An antibody Fv against a penicillinase repressor

The starting design is an antibody Fv modelled against a largely helical face of the penicillinase repressor from Idiomarinaceae. All structures and effects described here are computed predictions, untested by experiment.

Target: MKLGELETLILKLIWESGGGSVKDVYNRVKPLRALTQNTVQSTLERLYRKGLLTRKKQGHAFIYASKLTKEQLTAQLLTQLMAEFDSDPSMTIAAFVEQNQAISDEKMQQLRQLVNALKAQESGDA

Starting design: VH: QVQLVQSGAEVKKPGASVKVSCKGSGYTFIDYMMHWVRQAPGQRLEWIGEIYFAISNIKYNQKFKGRVTLTVDISASTAYMELSSLRSEDTAVYYCAREDDDEDFYLAMTIWGQGTLVTVSS VL: DVVMTQSPLSLPVTPGEPASISCRSSQSVQYSGGGSYLNWYLQKPGQSPQLLIYGVSNRFSGVPDRFSGSGSGTDFTLKISRVEAEDVGVYYCMQLDGDTRTFGQGTKVEIK

Backbone model:
Amino acid sequence: MKLGELETLILKLIWESGGGSVKDVYNRVKPLRALTQNTVQSTLERLYRKGLLTRKKQGHAFIYASKLTKEQLTAQLLTQLMAEFDSDPSMTIAAFVEQNQAISDEKMQQLRQLVNALKAQESGDA
Amino acid sequence: QVQLVQSGAEVKKPGASVKVSCKGSGYTFIDYMMHWVRQAPGQRLEWIGEIYFAISNIKYNQKFKGRVTLTVDISASTAYMELSSLRSEDTAVYYCAREDDDEDFYLAMTIWGQGTLVTVSS
Amino acid sequence: DVVMTQSPLSLPVTPGEPASISCRSSQSVQYSGGGSYLNWYLQKPGQSPQLLIYGVSNRFSGVPDRFSGSGSGTDFTLKISRVEAEDVGVYYCMQLDGDTRTFGQGTKVEIK
């Protein structure tokens, strides 16, 4: 998945501080980047059309909010990568564990939960 | 060089289904929004739907009311549009088109396939 | 839903003369940030559509500067300052908002 620099910045701001109107987001971005409110509007619409934001009409403006948490997006991207390479989930997790030498019991439990979610998804696709 | 190459022309009977393919080359296929647009003889261009492959976000024109399905084979860099329950008015040239995601080219379909003629005759 | 209405539907033009195509939307296509998602496409005979103008007034790469777009709200115009033989074809305006994408009827430009 490809996100532009501004798309990434805006998505992160929405995760950190919640959603809002174009004006709300513009006021949060303006101190960080020189840009126009129109550019922020276009970026919010692009994120909405990519499925990363939702929007609701409230009065004369749209109110944008995150559709996915950071973790939910990461899980979708990981699932996509494994499908793209035809990777075995168990072997992929084993390789990840090997690369992260000091994995705690808590992290191991989190990894086990991820593997179980991926197996359920593959069974549903069959 | 960026290209979209579509499958060949099809002749179908009413009630059948058609599946048109669109193969992308010369770019990272998964990174771009894909549109499907059709044009019946003598008629305007008509938007069918769009798909963002990375998270399978799909939007359909409500006119097609469950008759259209957009799918993708990412490993083959190929998008598909399937239209079911075909009618004579579905006779058209069907296009795939890639949307540019540059900040300066918002919502513009900049690369188009060559088109696929689908003829529905009774 | 937004309806896009083009005028004229047929435009015979003498080479070297200007041409003007109107596109009107049934409701404003301007979003609260101030811009409009209004594009112009040309479909030459026997070809796929090609982008000419995006975001009301911006020429796409390689488009000659004789093409210009303008407008706001509901009324938009494509102008060709001097029509050339290669400019024949059907011109479409298109609006996008987050939920709808609508083309106009098309304006057929031909040499008379």

Numbering is sequential along each chain; binder residues are marked VH or VL, and unmarked residues belong to the target. Target Arg49 forms salt bridges with VH Glu50 and VH Glu99, hydrogen-bonds to VH His35 and rests against VH Met33. CDR-H2 covers Met1, Lys50 and Gly51, CDR-L1 follows the helix bearing Asn38, Gln41 and Ser42, and VL Asp99 reaches Tyr48 and Arg55. Each mutant is made from, and compared with, the best design so far, called the incumbent.

VH L107G, in CDR-H3, is predicted to boost binding. The leucine lies against Arg49, whereas glycine hardly reaches it, and the backbone of VH Asp102 gains a hydrogen bond to Arg46. Removing the side chain may let the loop settle more favorably. The mutation is carried forward.

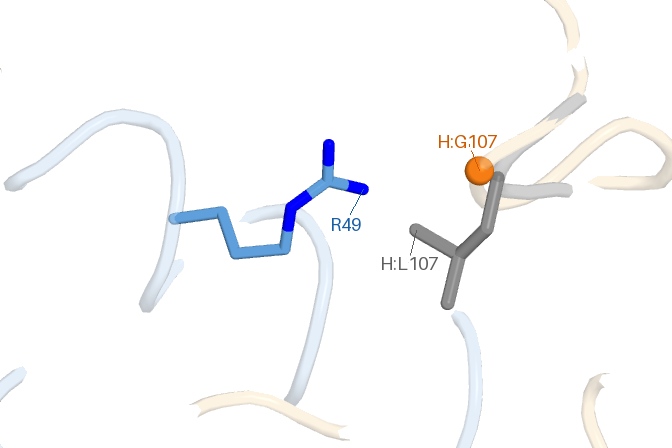
VH L107G beside target Arg49, with the old side chain in gray, the new in orange and the target in blue. Each close-up shows one of several predicted models, with close polar atoms joined by dashes; the discussion ignores those that don't recur across predictions.

VH E103W, in the same loop, leaves predicted affinity about level. Tryptophan keeps the contact with Leu6, adds Thr39 and removes a negative charge near Glu7. Elsewhere, VH Ile55 trades Gly51 for Met1 and VH His35 loses its bond to Arg49, so gains and losses may cancel. The incumbent stays.

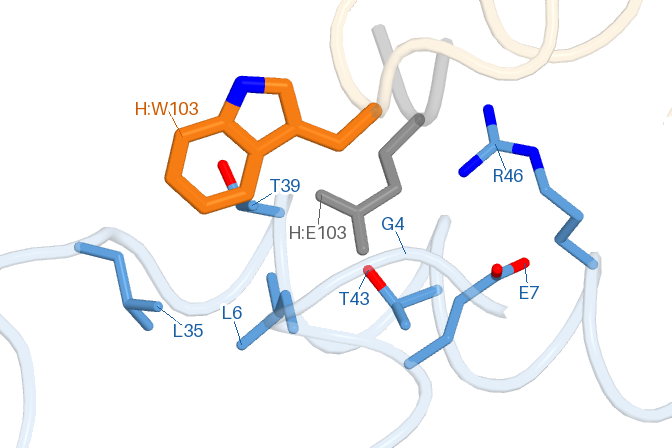
VH E103W with target residues including Leu6, Glu7 and Thr39.

With VH Y52F, in CDR-H2, predicted binding is essentially unchanged. Either ring sits against Met1 and Lys50, suggesting that the hydroxyl adds little, although the bond from VH His35 to Arg49 is lost. Tyrosine is retained.

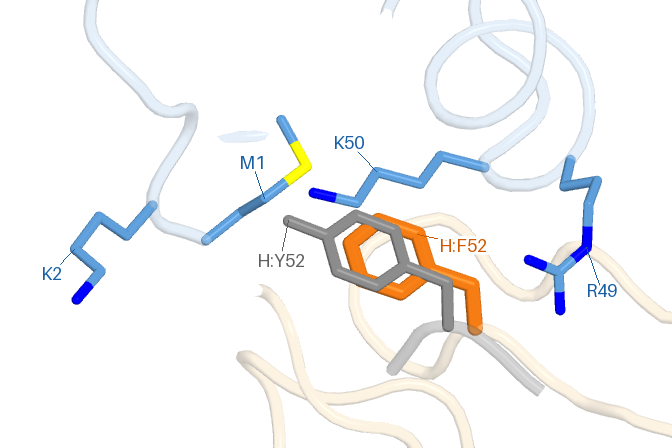
VH Y52F with target Met1, Lys2, Arg49 and Lys50.

The CDR-H3 mutation VH D101N makes little difference to predicted affinity. In the incumbent the aspartate only grazes Lys2 and Arg46. Asparagine hydrogen-bonds to Lys50, and VH Glu103 gains a salt bridge to Arg33, but VH His35 again lets go of Arg49. The exchange appears even and is not adopted.

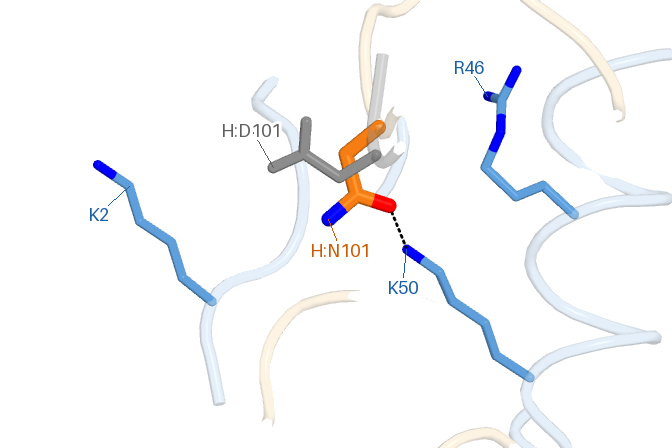
VH D101N with target Lys2, Arg46 and Lys50.

With VL R101L, in CDR-L3, predicted affinity rises sharply. The binder's arginine holds a positive charge close to target Arg49, while leucine makes no persistent contact with the target. The gain therefore probably comes from relieving repulsion at a site where the binder's glutamates receive Arg49. This mutant becomes the incumbent.

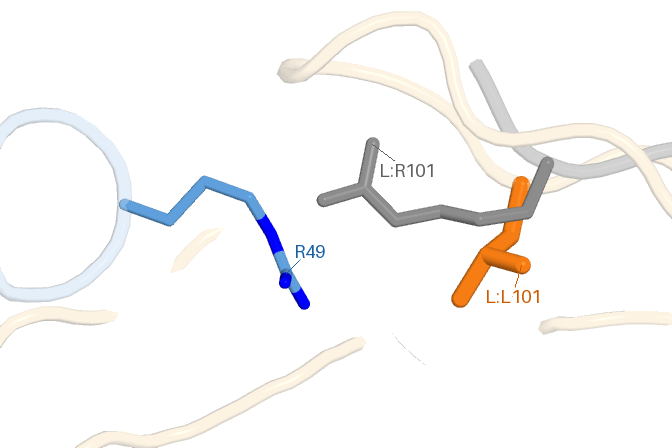
VL R101L with target Arg49.

VH D31Y, in CDR-H1, is predicted to diminish binding. Aspartate touches Lys2 and hydrogen-bonds to its backbone; tyrosine lies against Met1 and Lys2 without that bond. New links from VH Asp102 to Lys2 and from VH Asp104 to Ser42 apparently fail to compensate, and the aspartate stays.

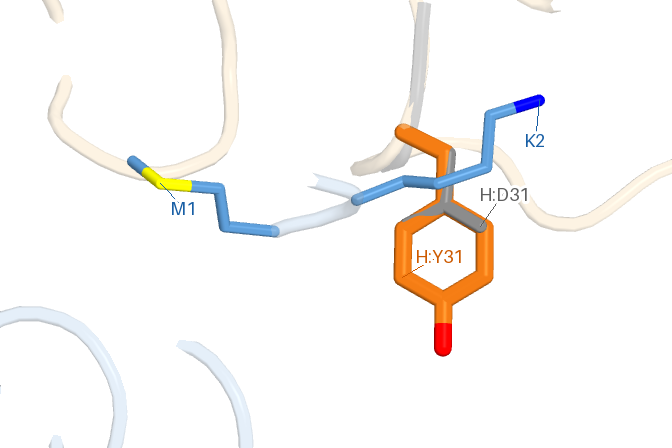
VH D31Y with target Met1 and Lys2.

For VH Y52G, in CDR-H2, predicted affinity falls. Glycine gives up the ring's contacts with Met1 and Lys50. Hydrogen bonds from VH Asp31 to Lys2 and from VL Gly33 to Gln41 also disappear, though VL Tyr37 gains one to Ser42. Since phenylalanine is tolerated here, the ring seems to be what matters. The incumbent stands.

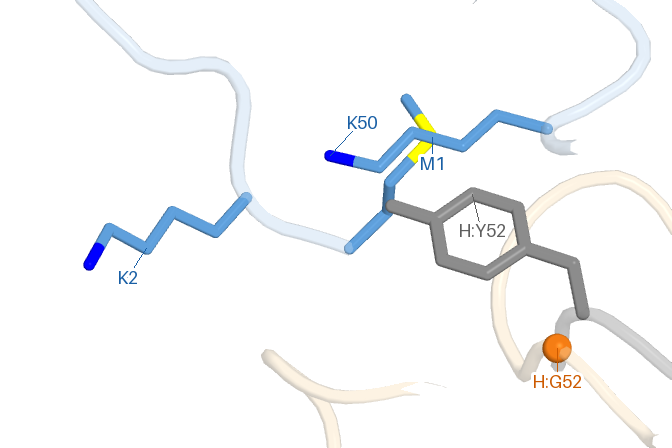
VH Y52G with target Met1, Lys2 and Lys50.

In CDR-L1, VL G35V is predicted to boost binding. Glycine's backbone hydrogen bond to Asn38 gives way to valine resting on Gln41. The backbone of VL Gly33 releases Gln41, but VL Tyr31 gains a hydrogen bond to Arg55 and VL Tyr37 one to Ser42. A small branched side chain may seat the loop so that these tyrosines engage better. The valine joins the incumbent.

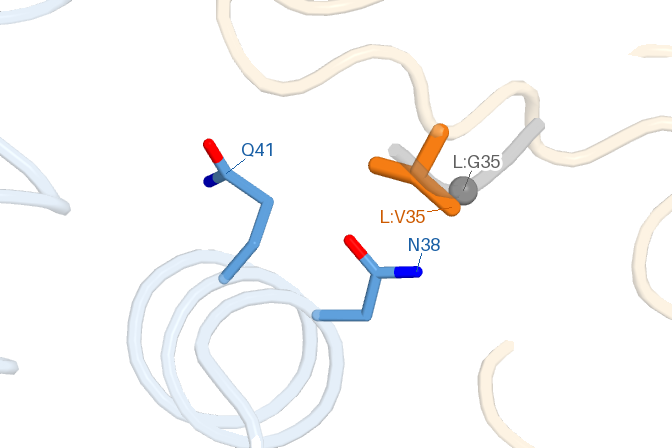
VL G35V with target Asn38 and Gln41.

When the same loop carries VL Y31H, predicted affinity falls steeply. Tyrosine fits against Gln41, Glu45 and Phe62 and hydrogen-bonds to Glu45 and Arg55. Histidine keeps only the packing against Gln41 and Glu45, and VL Ser32 loses touch with Ala61. The smaller ring probably cannot span this site, and new contacts from VH Lys59 to Tyr48 and VL Gly33 to Gln41 seem a poor substitute. The mutant is set aside.

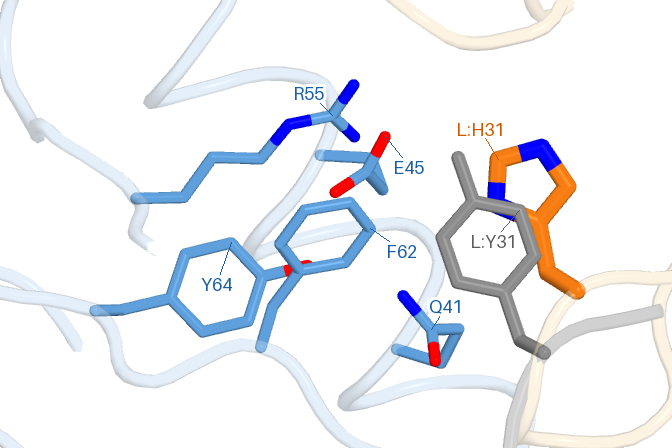
VL Y31H with target Gln41, Glu45, Arg55, Phe62 and Tyr64.

VH A54P, in CDR-H2, has no clear effect on predicted binding. Proline touches Met1 as alanine does, but the backbone hydrogen bond to Gln80 goes, as does the bond from VH Asp31 to Lys2. VH Lys59 settles against Tyr48, perhaps offsetting these losses. Alanine remains.

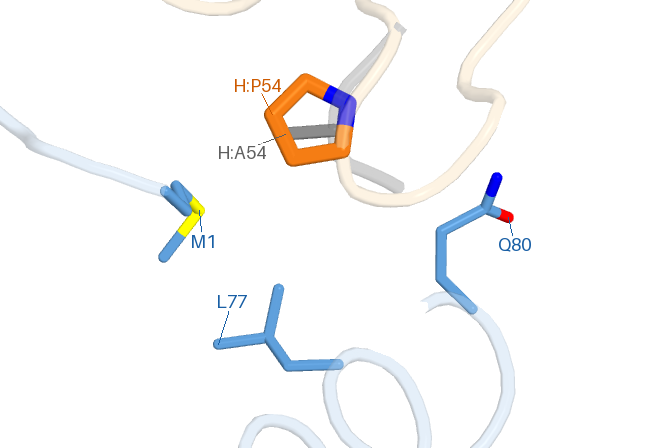
VH A54P with target Met1, Leu77 and Gln80.

The CDR-L3 mutation VL G98E is predicted to diminish binding. Glycine lies at the margin of Glu45, Tyr48, Arg49 and Arg55. Glutamate merely brushes Arg55, forming no salt bridge, and the backbone of VL Asp97 loses its bond to that arginine, while the backbone of VH Phe105 gains one to Arg46. The loop may need glycine's small size or flexibility, and the incumbent keeps it.

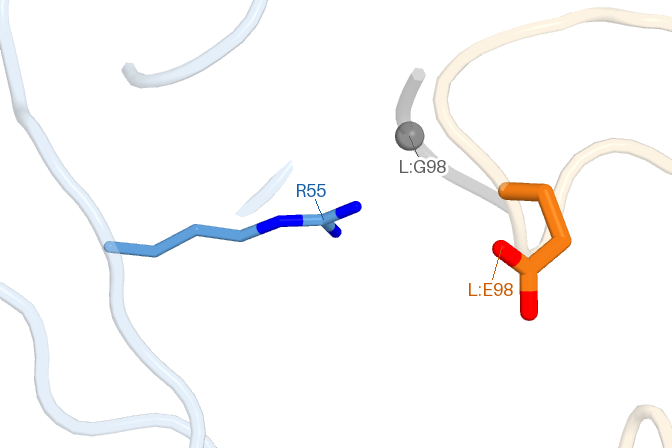
VL G98E with target Arg55, the old binder laid onto the new pose.

With VL V35I, in CDR-L1, predicted affinity holds steady. Isoleucine preserves the contact with Gln41 and extends to Asn38. Either branched side chain seems to suffice, so valine stays.

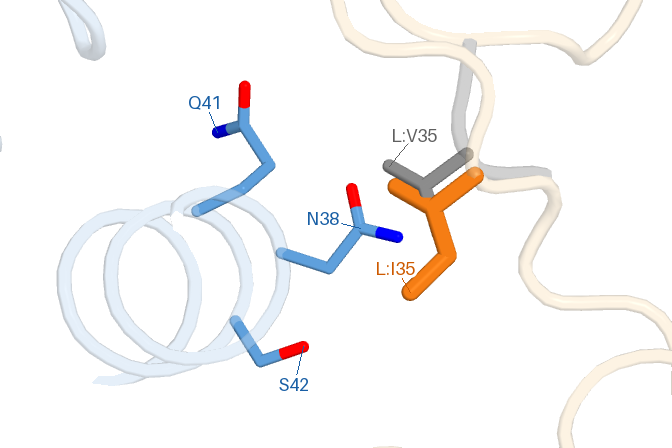
VL V35I with target Asn38, Gln41 and Ser42.

Nearby, VL G33I brings a fall in predicted affinity. Glycine only skims Gln37 and Asn38, whereas isoleucine presses against both and against Gln41. However, VL Tyr31 loses its hydrogen bond to Arg55, and VL Tyr37 its hydrogen bonding to Ser42. The added bulk may shift the loop at the expense of more valuable contacts. The mutation is dropped.

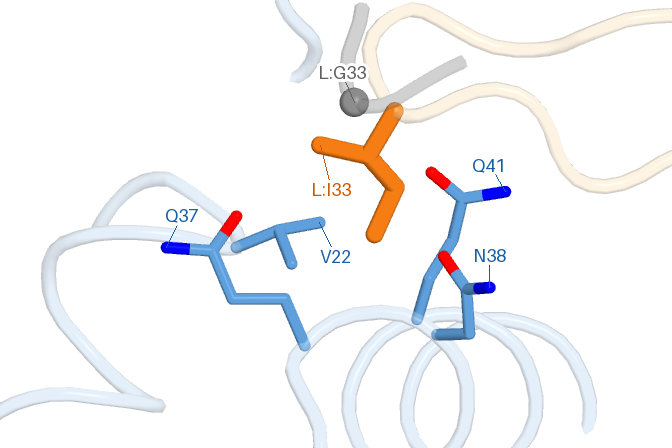
VL G33I with target Val22, Gln37, Asn38 and Gln41.

VH I55N, in CDR-H2, is predicted to bind about as well as the incumbent. Isoleucine covers Gly51 and Leu52; asparagine instead touches Met1 and hydrogen-bonds to the backbone of Lys50, while VH Lys59 gains packing against Tyr48. Polar and nonpolar contacts appear to serve similarly here, and isoleucine is kept.

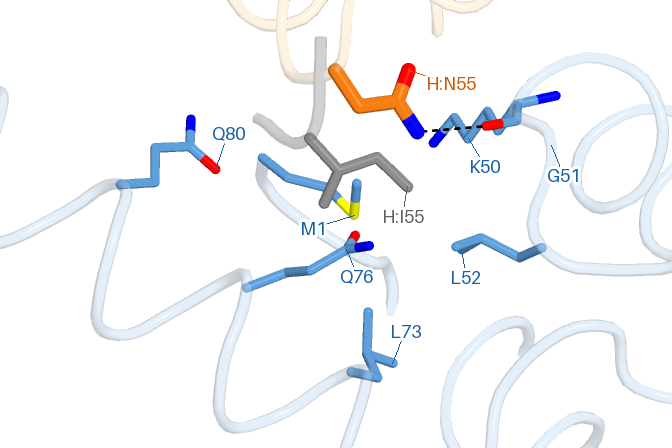
VH I55N with target residues including Met1, Lys50, Gly51 and Leu52.

The best design overall is VH L107G + VL R101L + VL G35V. Its predicted binding is far better than that of the starting design, and its interface is modelled with confidence.

Final design: VH: QVQLVQSGAEVKKPGASVKVSCKGSGYTFIDYMMHWVRQAPGQRLEWIGEIYFAISNIKYNQKFKGRVTLTVDISASTAYMELSSLRSEDTAVYYCAREDDDEDFYGAMTIWGQGTLVTVSS VL: DVVMTQSPLSLPVTPGEPASISCRSSQSVQYSGGVSYLNWYLQKPGQSPQLLIYGVSNRFSGVPDRFSGSGSGTDFTLKISRVEAEDVGVYYCMQLDGDTLTFGQGTKVEIK

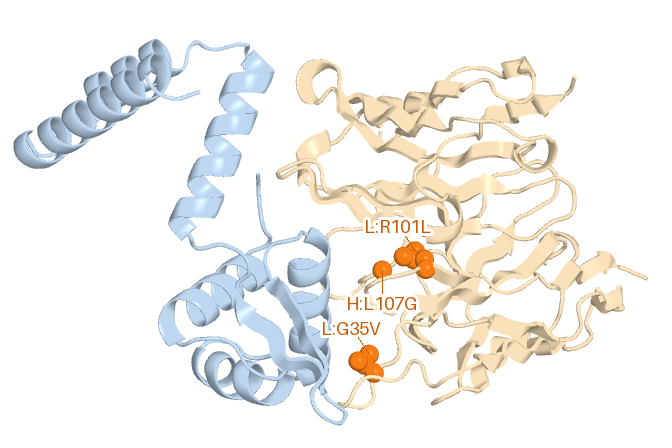
The whole final complex, with the target in pale blue, the binder in pale orange and the side chains that differ from the start as orange spheres.

The predictions favor a binder that meets this target's arginines with acidic and hydrogen-bonding groups: VH Glu50 and VH His35 at Arg49, VH Glu99 at Arg46 and Arg49, and VL Asp99 at Arg55. These roles are read from the model, since none of these residues is varied. Around Arg49, the mutants favor leucine over arginine at VL 101 and glycine over leucine at VH 107.

On either side, the predictions favor tyrosine at VL 31 to reach Glu45, Arg55 and Phe62, an aromatic ring at VH 52 against Met1 and Lys50, valine or isoleucine at VL 35 against Gln41, and aspartate at VH 31 for the backbone of Lys2. VH 54, 55, 101 and 103 accept the alternatives tried without clear gain. The features to avoid are a positive charge at VL 101 beside Arg49, a shorter ring at VL 31, loss of the ring at VH 52, and bulky replacements for VL Gly33 and VL Gly98, which in the models cost neighboring residues their hydrogen bonds to the target.